Reshaping a helical minibinder against a SPOR domain-containing protein

The target is a SPOR domain-containing protein, with the sequence MMVAVLMLAGCGAGEPDKPAKVQAPAVAQVAVPQWDVLVAEPKAVSDLTDRLIEHGFPSFVAVRDGKERVLLGPFNSRAEAEEKRAQLAMKMSYAASVVDHPQ

The starting binder, 77 residues long, is SEELEKEIAELEEKYEKVVNEYWKKVQKIENEMESSEYYISEEEYKKRLKKVWRKYQRRIRRLVRKIKKLKKKLKNQ

Predicted structure:
């Protein structure tokens, strides 16, 4: 009986197996726009990343426009990126800008 | 050249994998901070981030430098 196809529903259904919280580096192909905070300080990349980590700002290095750049992100909302830019300015006096994350 | 473009693509794939591994470990620290029953200080959080970054930083920087050099070479052809 149970067989009841019921599956329904209910169960297994269950939700997808995970709360879809974050896939920060893996961008799904579902056109979800993302933003980065591009650090604009004129310092060597290694100095920037060391200082950023020391102050609790995880960052990554990428090649953008032929240059090595340091970025925070990616963020799934522009507001979140702007909040991090503001924290960076307040805590470290580092200049930075919010930019689109390249797909 | 086609050979150079292929080499760049292979390096970018390696780069993406390494950065993804790094970022997953960063996210794990963030999740532990949120779910921990006990207070974890800002200092301890920073220490954990530094350990993860030190584990990955040389590989990431090496890949970035090589990709940058090859892209400059391609541009100058």
């Amino acid at each position: 009986m149970m067989v009841a196809v019921l599956m329904l529903a209910g169960c297994g259904a269950g939700e997808p197996d995970k709360p879809a919280k974050v896939q920060a580096p893996a961008v799904a192909q579902v056109a979800v726009p993302q933003w980065d905070v591009l650090v604009a300080e004129p310092k060597a990349v290694s100095d920037l990343t060391d200082r950023l980590i020391e102050h609790g700002f995880p960052s990554f290095v990428a090649v953008r426009d032929g240059k090595e750049r340091v970025l925070l992100g990616p963020f799934n909302s522009r507001a979140e990126a702007e909040e991090k830019r503001a924290q960076l300015a307040m805590k470290m006096s580092y200049a930075a800008s919010v930019v689109d994350h390249p797909q | 050249s086609e050979e150079l473009e292929k080499e760049i693509a292979e390096l970018e794939e390696k780069y993406e994998k390494v950065v993804n591994e790094y970022w997953k470990k960063v996210q794990k620290i963030e999740n532990e901070m949120e779910s921990s029953e006990y207070y974890i200080s800002e200092e301890e959080y920073k220490k954990r981030l530094k350990k993860v970054w030190r584990k990955y930083q040389r590989r990431i920087r090496r890949l970035v430098r090589k990709i940058k050099k090859l892209k400059k070479k391609l541009k100058n052809q």

The site spans a target helix carrying Thr49, Ile53 and Glu54, a loop running through Pro58 and Ser59, and a strand that includes Phe60, Val61 and Ala62. Two binder helices lie against it. All structures and binding outcomes here are computed rather than measured. Each candidate is compared with the template, meaning the best design so far.

What does Q57L do on the binder's second helix, where Gln57 has no steady contact with the target? Predicted binding is about the same, and the template stays. The binder takes a different pose, with Leu57 only grazing the target's Ile53, so the hydrophobic side chain seems to find little to bury itself against.

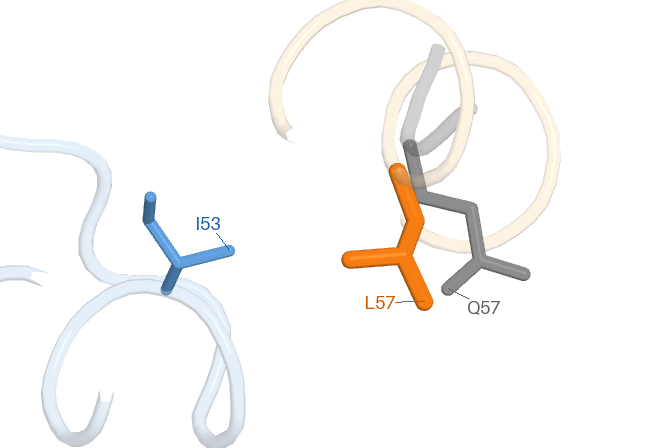
Q57L near the target's Ile53, with the old binder laid onto the new pose, the old side chain in gray, the new one in orange and target residues in blue. Throughout, dashed lines are the polar contacts of just the one model drawn; a bond that most other predictions lack is treated as absent in the text.

On the first helix, Tyr15 hydrogen-bonds to the backbone of the target's Val61 and rests against its Ala62. How does Y15F fare? The candidate is expected to be a weaker binder and is dropped. The pose changes, leaving Phe15 brushing the target's Pro58, Ser59 and Phe60. Phenylalanine lacks tyrosine's hydroxyl, which suggests that the bond to the strand helps position the binder.

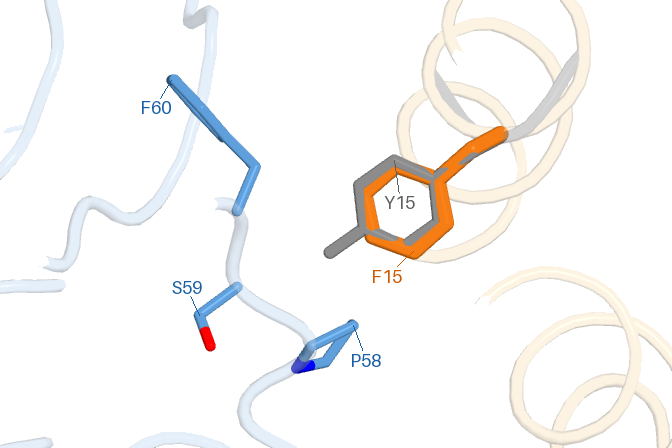
Y15F with the target's Pro58, Ser59 and Phe60, the old binder laid onto the new pose.

What about Y15F/V26I/E30D, which changes that tyrosine along with Val26, lying against the target's Pro58, and Glu30, just reaching the same proline? This set is predicted to impair binding severely and is discarded. No reliable arrangement of the complex emerges. The missing hydroxyl probably contributes, but the effects of the other two swaps cannot be separated.

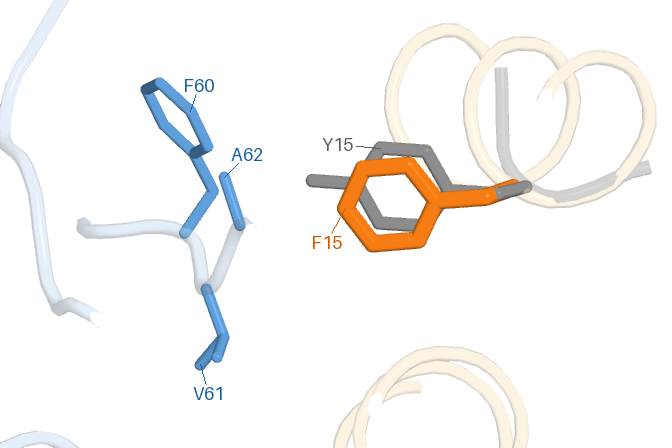
Y15F laid onto the template's pose, beside the target's Phe60, Val61 and Ala62.

The binder's Trp53 sits against Thr49 and Ile53 of the target helix. What follows from W53H? It is predicted to improve binding, and the candidate becomes the template. His53 keeps both contacts and adds a hydrogen bond to the target's Asp50. As the pose shifts, the binder's Val19 meets the target's Phe60 and its Arg61 meets the target's Ser46, while its Lys46 leaves the target's His55 and Gly56. A smaller ring may let the two helices settle more comfortably on the site.

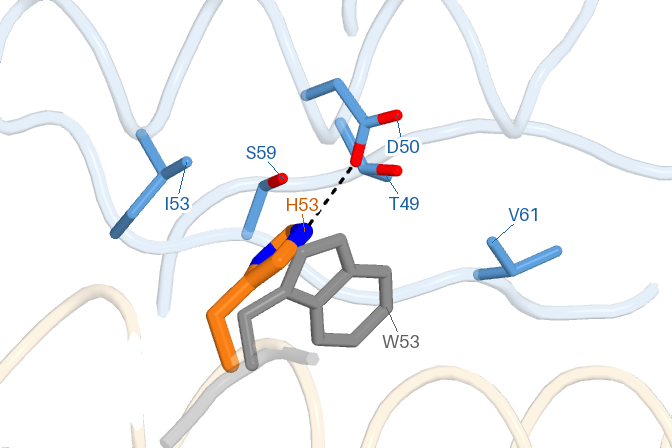
W53H with the target's Thr49, Asp50 and Ile53.

Now take Y22A/W23F/R61P. Tyr22 hydrogen-bonds to the backbone of the target's Ser59, Trp23 lies on the target's Gly73 and Pro74, and Arg61 touches the target's Ser46. What is the combined effect? The candidate is expected to be a much weaker binder and is set aside. It has no dependable pose. Removing a hydrogen-bonding group, shrinking a ring and placing proline in a helix could each do harm, and this candidate cannot apportion the blame.

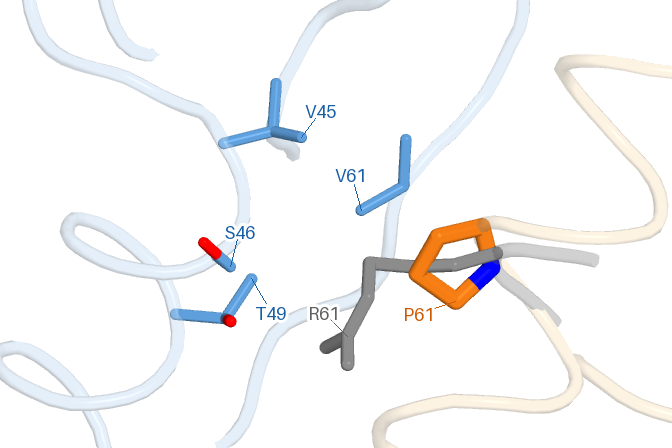
R61P laid onto the template's pose, near the target's Val45, Ser46, Thr49 and Val61.

The binder's Lys68 lies against the target's Glu68. How does K68F compare? Binding is predicted to be impaired, so lysine stays. Phe68 reaches the target's Val63, Gly66, Lys67 and Glu68, but the binder's Val19 loses the target's Phe60. Touching more residues need not help: a positive, flexible side chain probably suits this acidic neighbor better than a rigid hydrophobic ring.

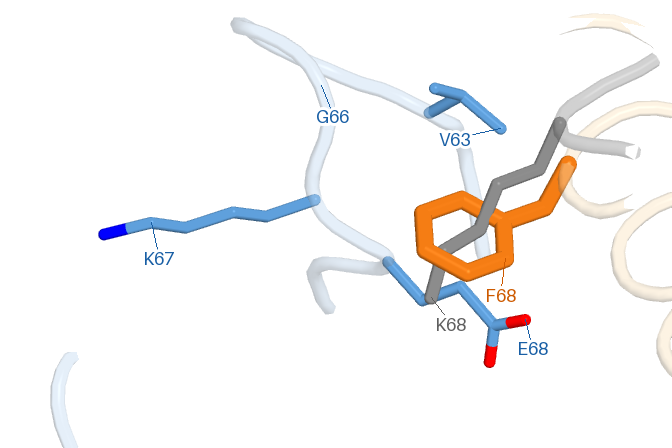
K68F among the target's Val63, Gly66, Lys67 and Glu68.

In the current template, Gln57 hydrogen-bonds to the backbone of the target's Ser59. What happens with Q57K? The swap is predicted to impair binding greatly and is not kept. The complex cannot be placed with confidence, so no new contacts can be read. In this particular pose, a charged amine may be a poor substitute for a neutral amide beside the target's backbone.

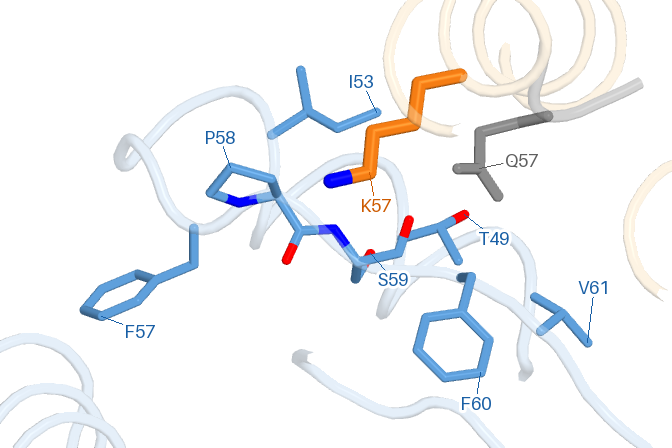
Q57K with the target's Thr49, Ile53, Ser59 and Val61.

What does Y22L do to a binder whose Tyr22 also bonds to the backbone of the target's Ser59? A far weaker binder is expected, and the template is unchanged. Leu22 scarcely reaches that serine. The binder's His53 trades the target's Asp50 for Pro58 and the Ser59 backbone, its Trp23 leaves the target's Gly73 and bonds to the Pro74 backbone, and its Val64 loses the target's Ala62. The rearrangement apparently cannot make up for a side chain unable to hydrogen-bond.

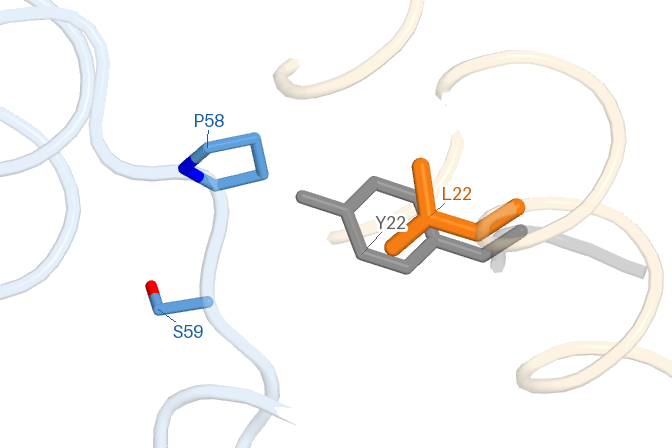
Y22L beside the target's Pro58 and Ser59.

How does R61P behave alone, replacing the arginine that touches the target's Ser46? It is predicted to impair binding severely, and Arg61 is retained. No credible pose is found. Proline lacks the backbone NH that a helix relies on, so distortion of the binder's second helix is the likely cause. This swap could by itself account for the result of Y22A/W23F/R61P.

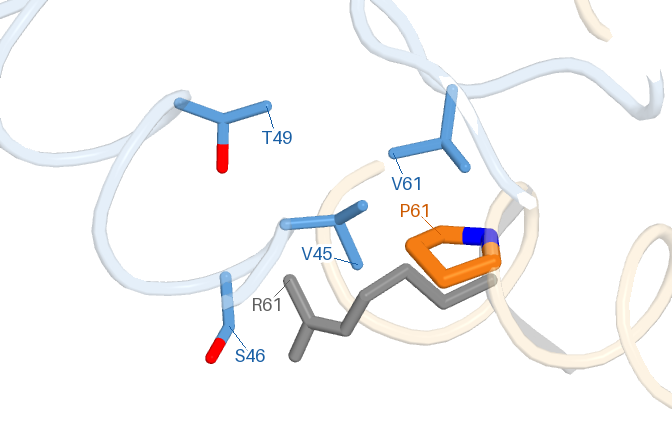
R61P as a single swap, laid onto the template's pose near the target's Val45, Ser46, Thr49 and Val61.

Asn20, on the first helix, makes no lasting target contact. What comes of N20Q? This candidate is expected to be a stronger binder and takes over as the template, carrying W53H with it. Gln20 hydrogen-bonds to the target's Gln34, plausibly because its extra methylene gives the amide enough reach. Nearby, the binder's Glu16 bonds to the target's His101 and its Val19 meets the target's Pro74. The second helix gives up some contacts, including the bond from His53 to the target's Asp50, which therefore looks dispensable.

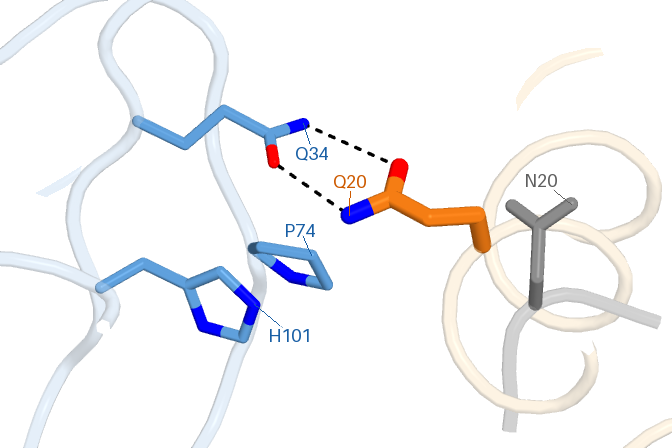
N20Q with the target's Gln34, Pro74 and His101.

Gln57 now hydrogen-bonds to the target's Thr49. What does Q57K do in this setting? Predicted binding is essentially unchanged, and glutamine stays. Lys57 bonds to the target's Ser46 and forms a salt bridge with its Asp50, to which the binder's His53 also bonds again. These contacts may simply offset the one lost. The contrast with the earlier Q57K suggests that a swap's effect depends on the partners the pose offers it.

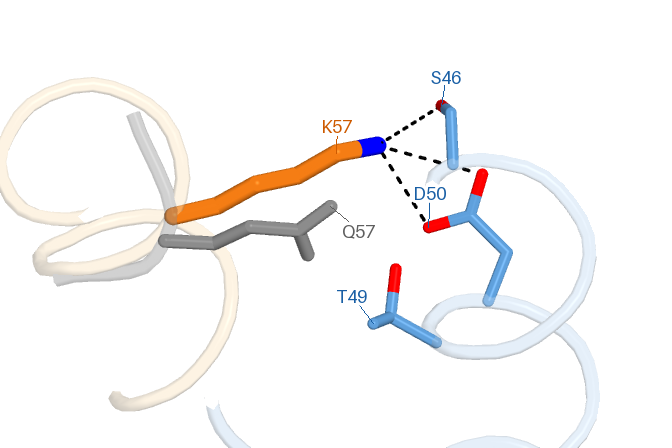
Q57K with the target's Ser46, Thr49 and Asp50.

The binder's Ile60 lightly touches the target's Phe60 and Val61. What is the effect of trimming it with I60V? The candidate is expected to be a much weaker binder and is dropped. Val60 sits against the target's Val61, several contacts appear elsewhere, and the binder's Lys50 loses the target's Glu54. These changes do not explain so large a drop, though isoleucine may support the binder's own helices better.

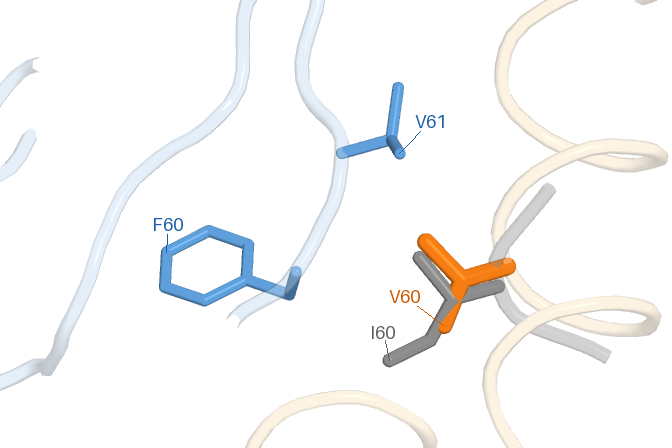
I60V next to the target's Phe60 and Val61.

Gln27 only skims the target's Glu80. What does Q27K bring? No real change in binding is predicted, so the template stands. Lys27 forms a salt bridge with that glutamate, but the binder's Glu30 also comes close to it. Repulsion between the two acids may cancel the gain.

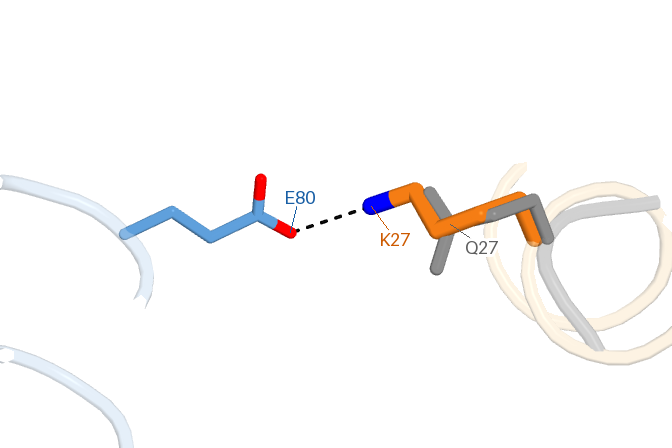
Q27K beside the target's Glu80.

In this template, Tyr22 rests on the target's Pro58 and Phe60 while bonding to the Ser59 backbone. How does Y22S fare? It is predicted to impair binding sharply and is left behind. The model gives no trustworthy pose. Serine has a hydroxyl, but probably holds it too near the helix to reach the target.

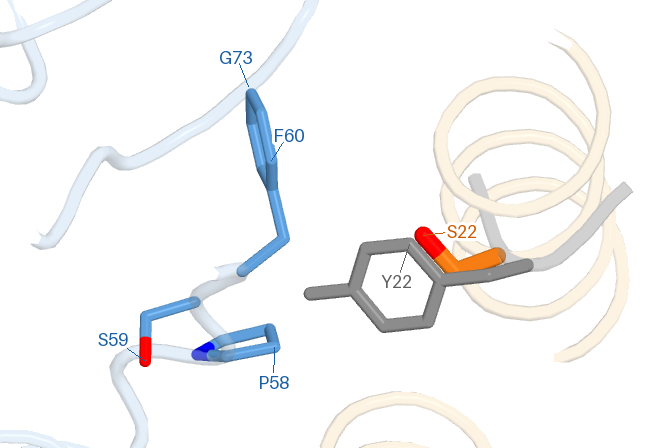
Y22S laid onto the template's pose, near the target's Pro58, Ser59 and Phe60.

And Y22T, replacing the same tyrosine with its same contacts? This candidate too is expected to be a far weaker binder, and it is not kept. The binder adopts another pose, in which Thr22 lies on the target's Pro58 without bonding to Ser59. Here again the polar group seems to lack the necessary reach.

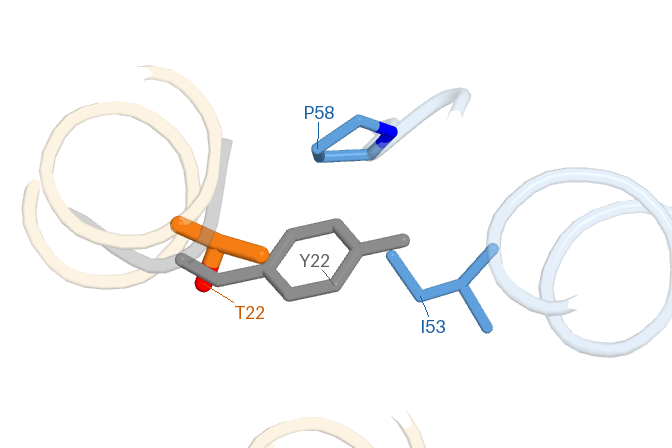
Y22T with the target's Ile53 and Pro58, the old binder laid onto the new pose.

Tyr15 and Tyr22 bond to the backbone of the target's Val61 and Ser59 respectively, and Arg65 grazes the target's Glu68. What does Y15H/Y22Q/R65Q do? Together the swaps are predicted to improve binding, and all three enter the template. His15 keeps the bond to Val61 and the contact with Ala62. Gln22 keeps the bond to Ser59 without tyrosine's packing, and Gln65 still only skims Glu68. The binder's Lys46 regains the target's His55 and Gly56, and its Ile60 settles on the target's Val61. No single swap can be credited, but reaching the backbone with a hydrogen-bond donor appears to matter more than being tyrosine.

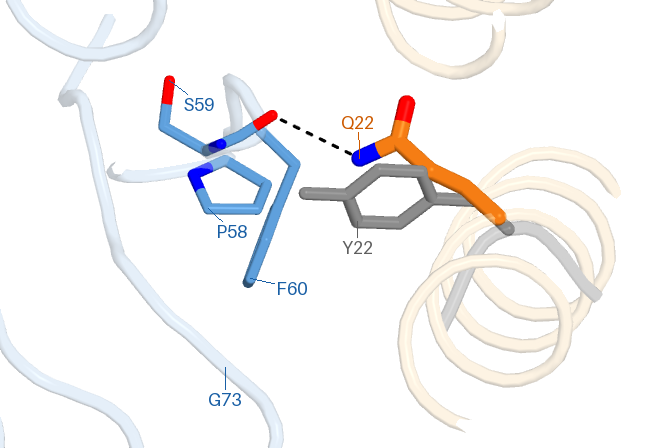
Y22Q with the target's Pro58, Ser59 and Phe60.

His53 now rests on the target's Ile53. What does H53F change? The candidate is expected to bind about as well, and histidine remains. Phe53 touches the target's Thr49 as well as Ile53. This fits the idea that the position needs a modest ring more than a hydrogen bond.

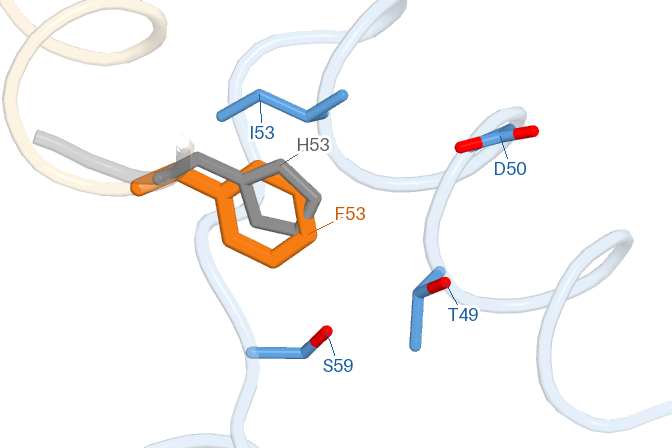
H53F with the target's Thr49, Asp50 and Ile53.

The best design overall carries Y15H/N20Q/Y22Q/W53H/R65Q. It has a confidently modelled interface and is expected to be a much stronger binder than the starting design. Its sequence is SEELEKEIAELEEKHEKVVQEQWKKVQKIENEMESSEYYISEEEYKKRLKKVHRKYQRRIRRLVQKIKKLKKKLKNQ

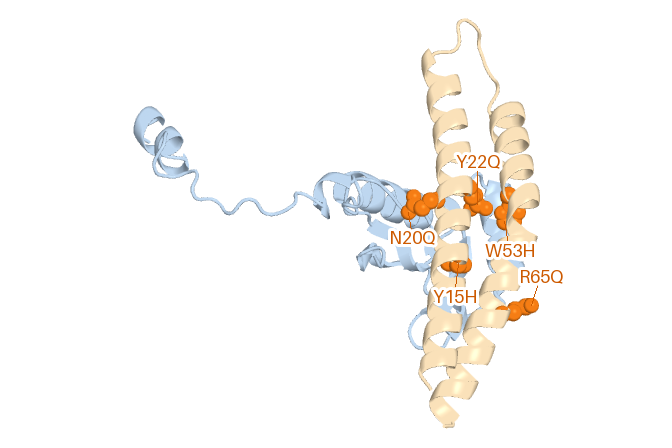
The final complex, with the target in pale blue, the binder in pale orange and the side chains that differ from the start as orange spheres.

The predictions favor a binder that hydrogen-bonds to the target's backbone at Val61 and Ser59. Binder positions 15 and 22 do this with tyrosines, or with histidine and glutamine introduced together. Glutamine at binder position 20 reaches the target's Gln34, with Glu16 bonding to the target's His101. At binder position 53, a single ring, histidine or phenylalanine, suits the target's Ile53.

Around these, the binder's Val19, Trp23, Val26 and Leu49 cover the target's Phe60, Pro74 and Pro58, while its Ile60, Val64 and Ile67 line the strand from Val61 to Val63. The binder's Lys50 and Lys68 face the target's Glu54 and Glu68, although adding salt bridges elsewhere brings no predicted gain. The predictions disfavor phenylalanine at binder positions 15 and 68, short or purely hydrophobic side chains at 22, valine at 60 and proline at 61, and they make lysine at 57 a risk that depends on the pose.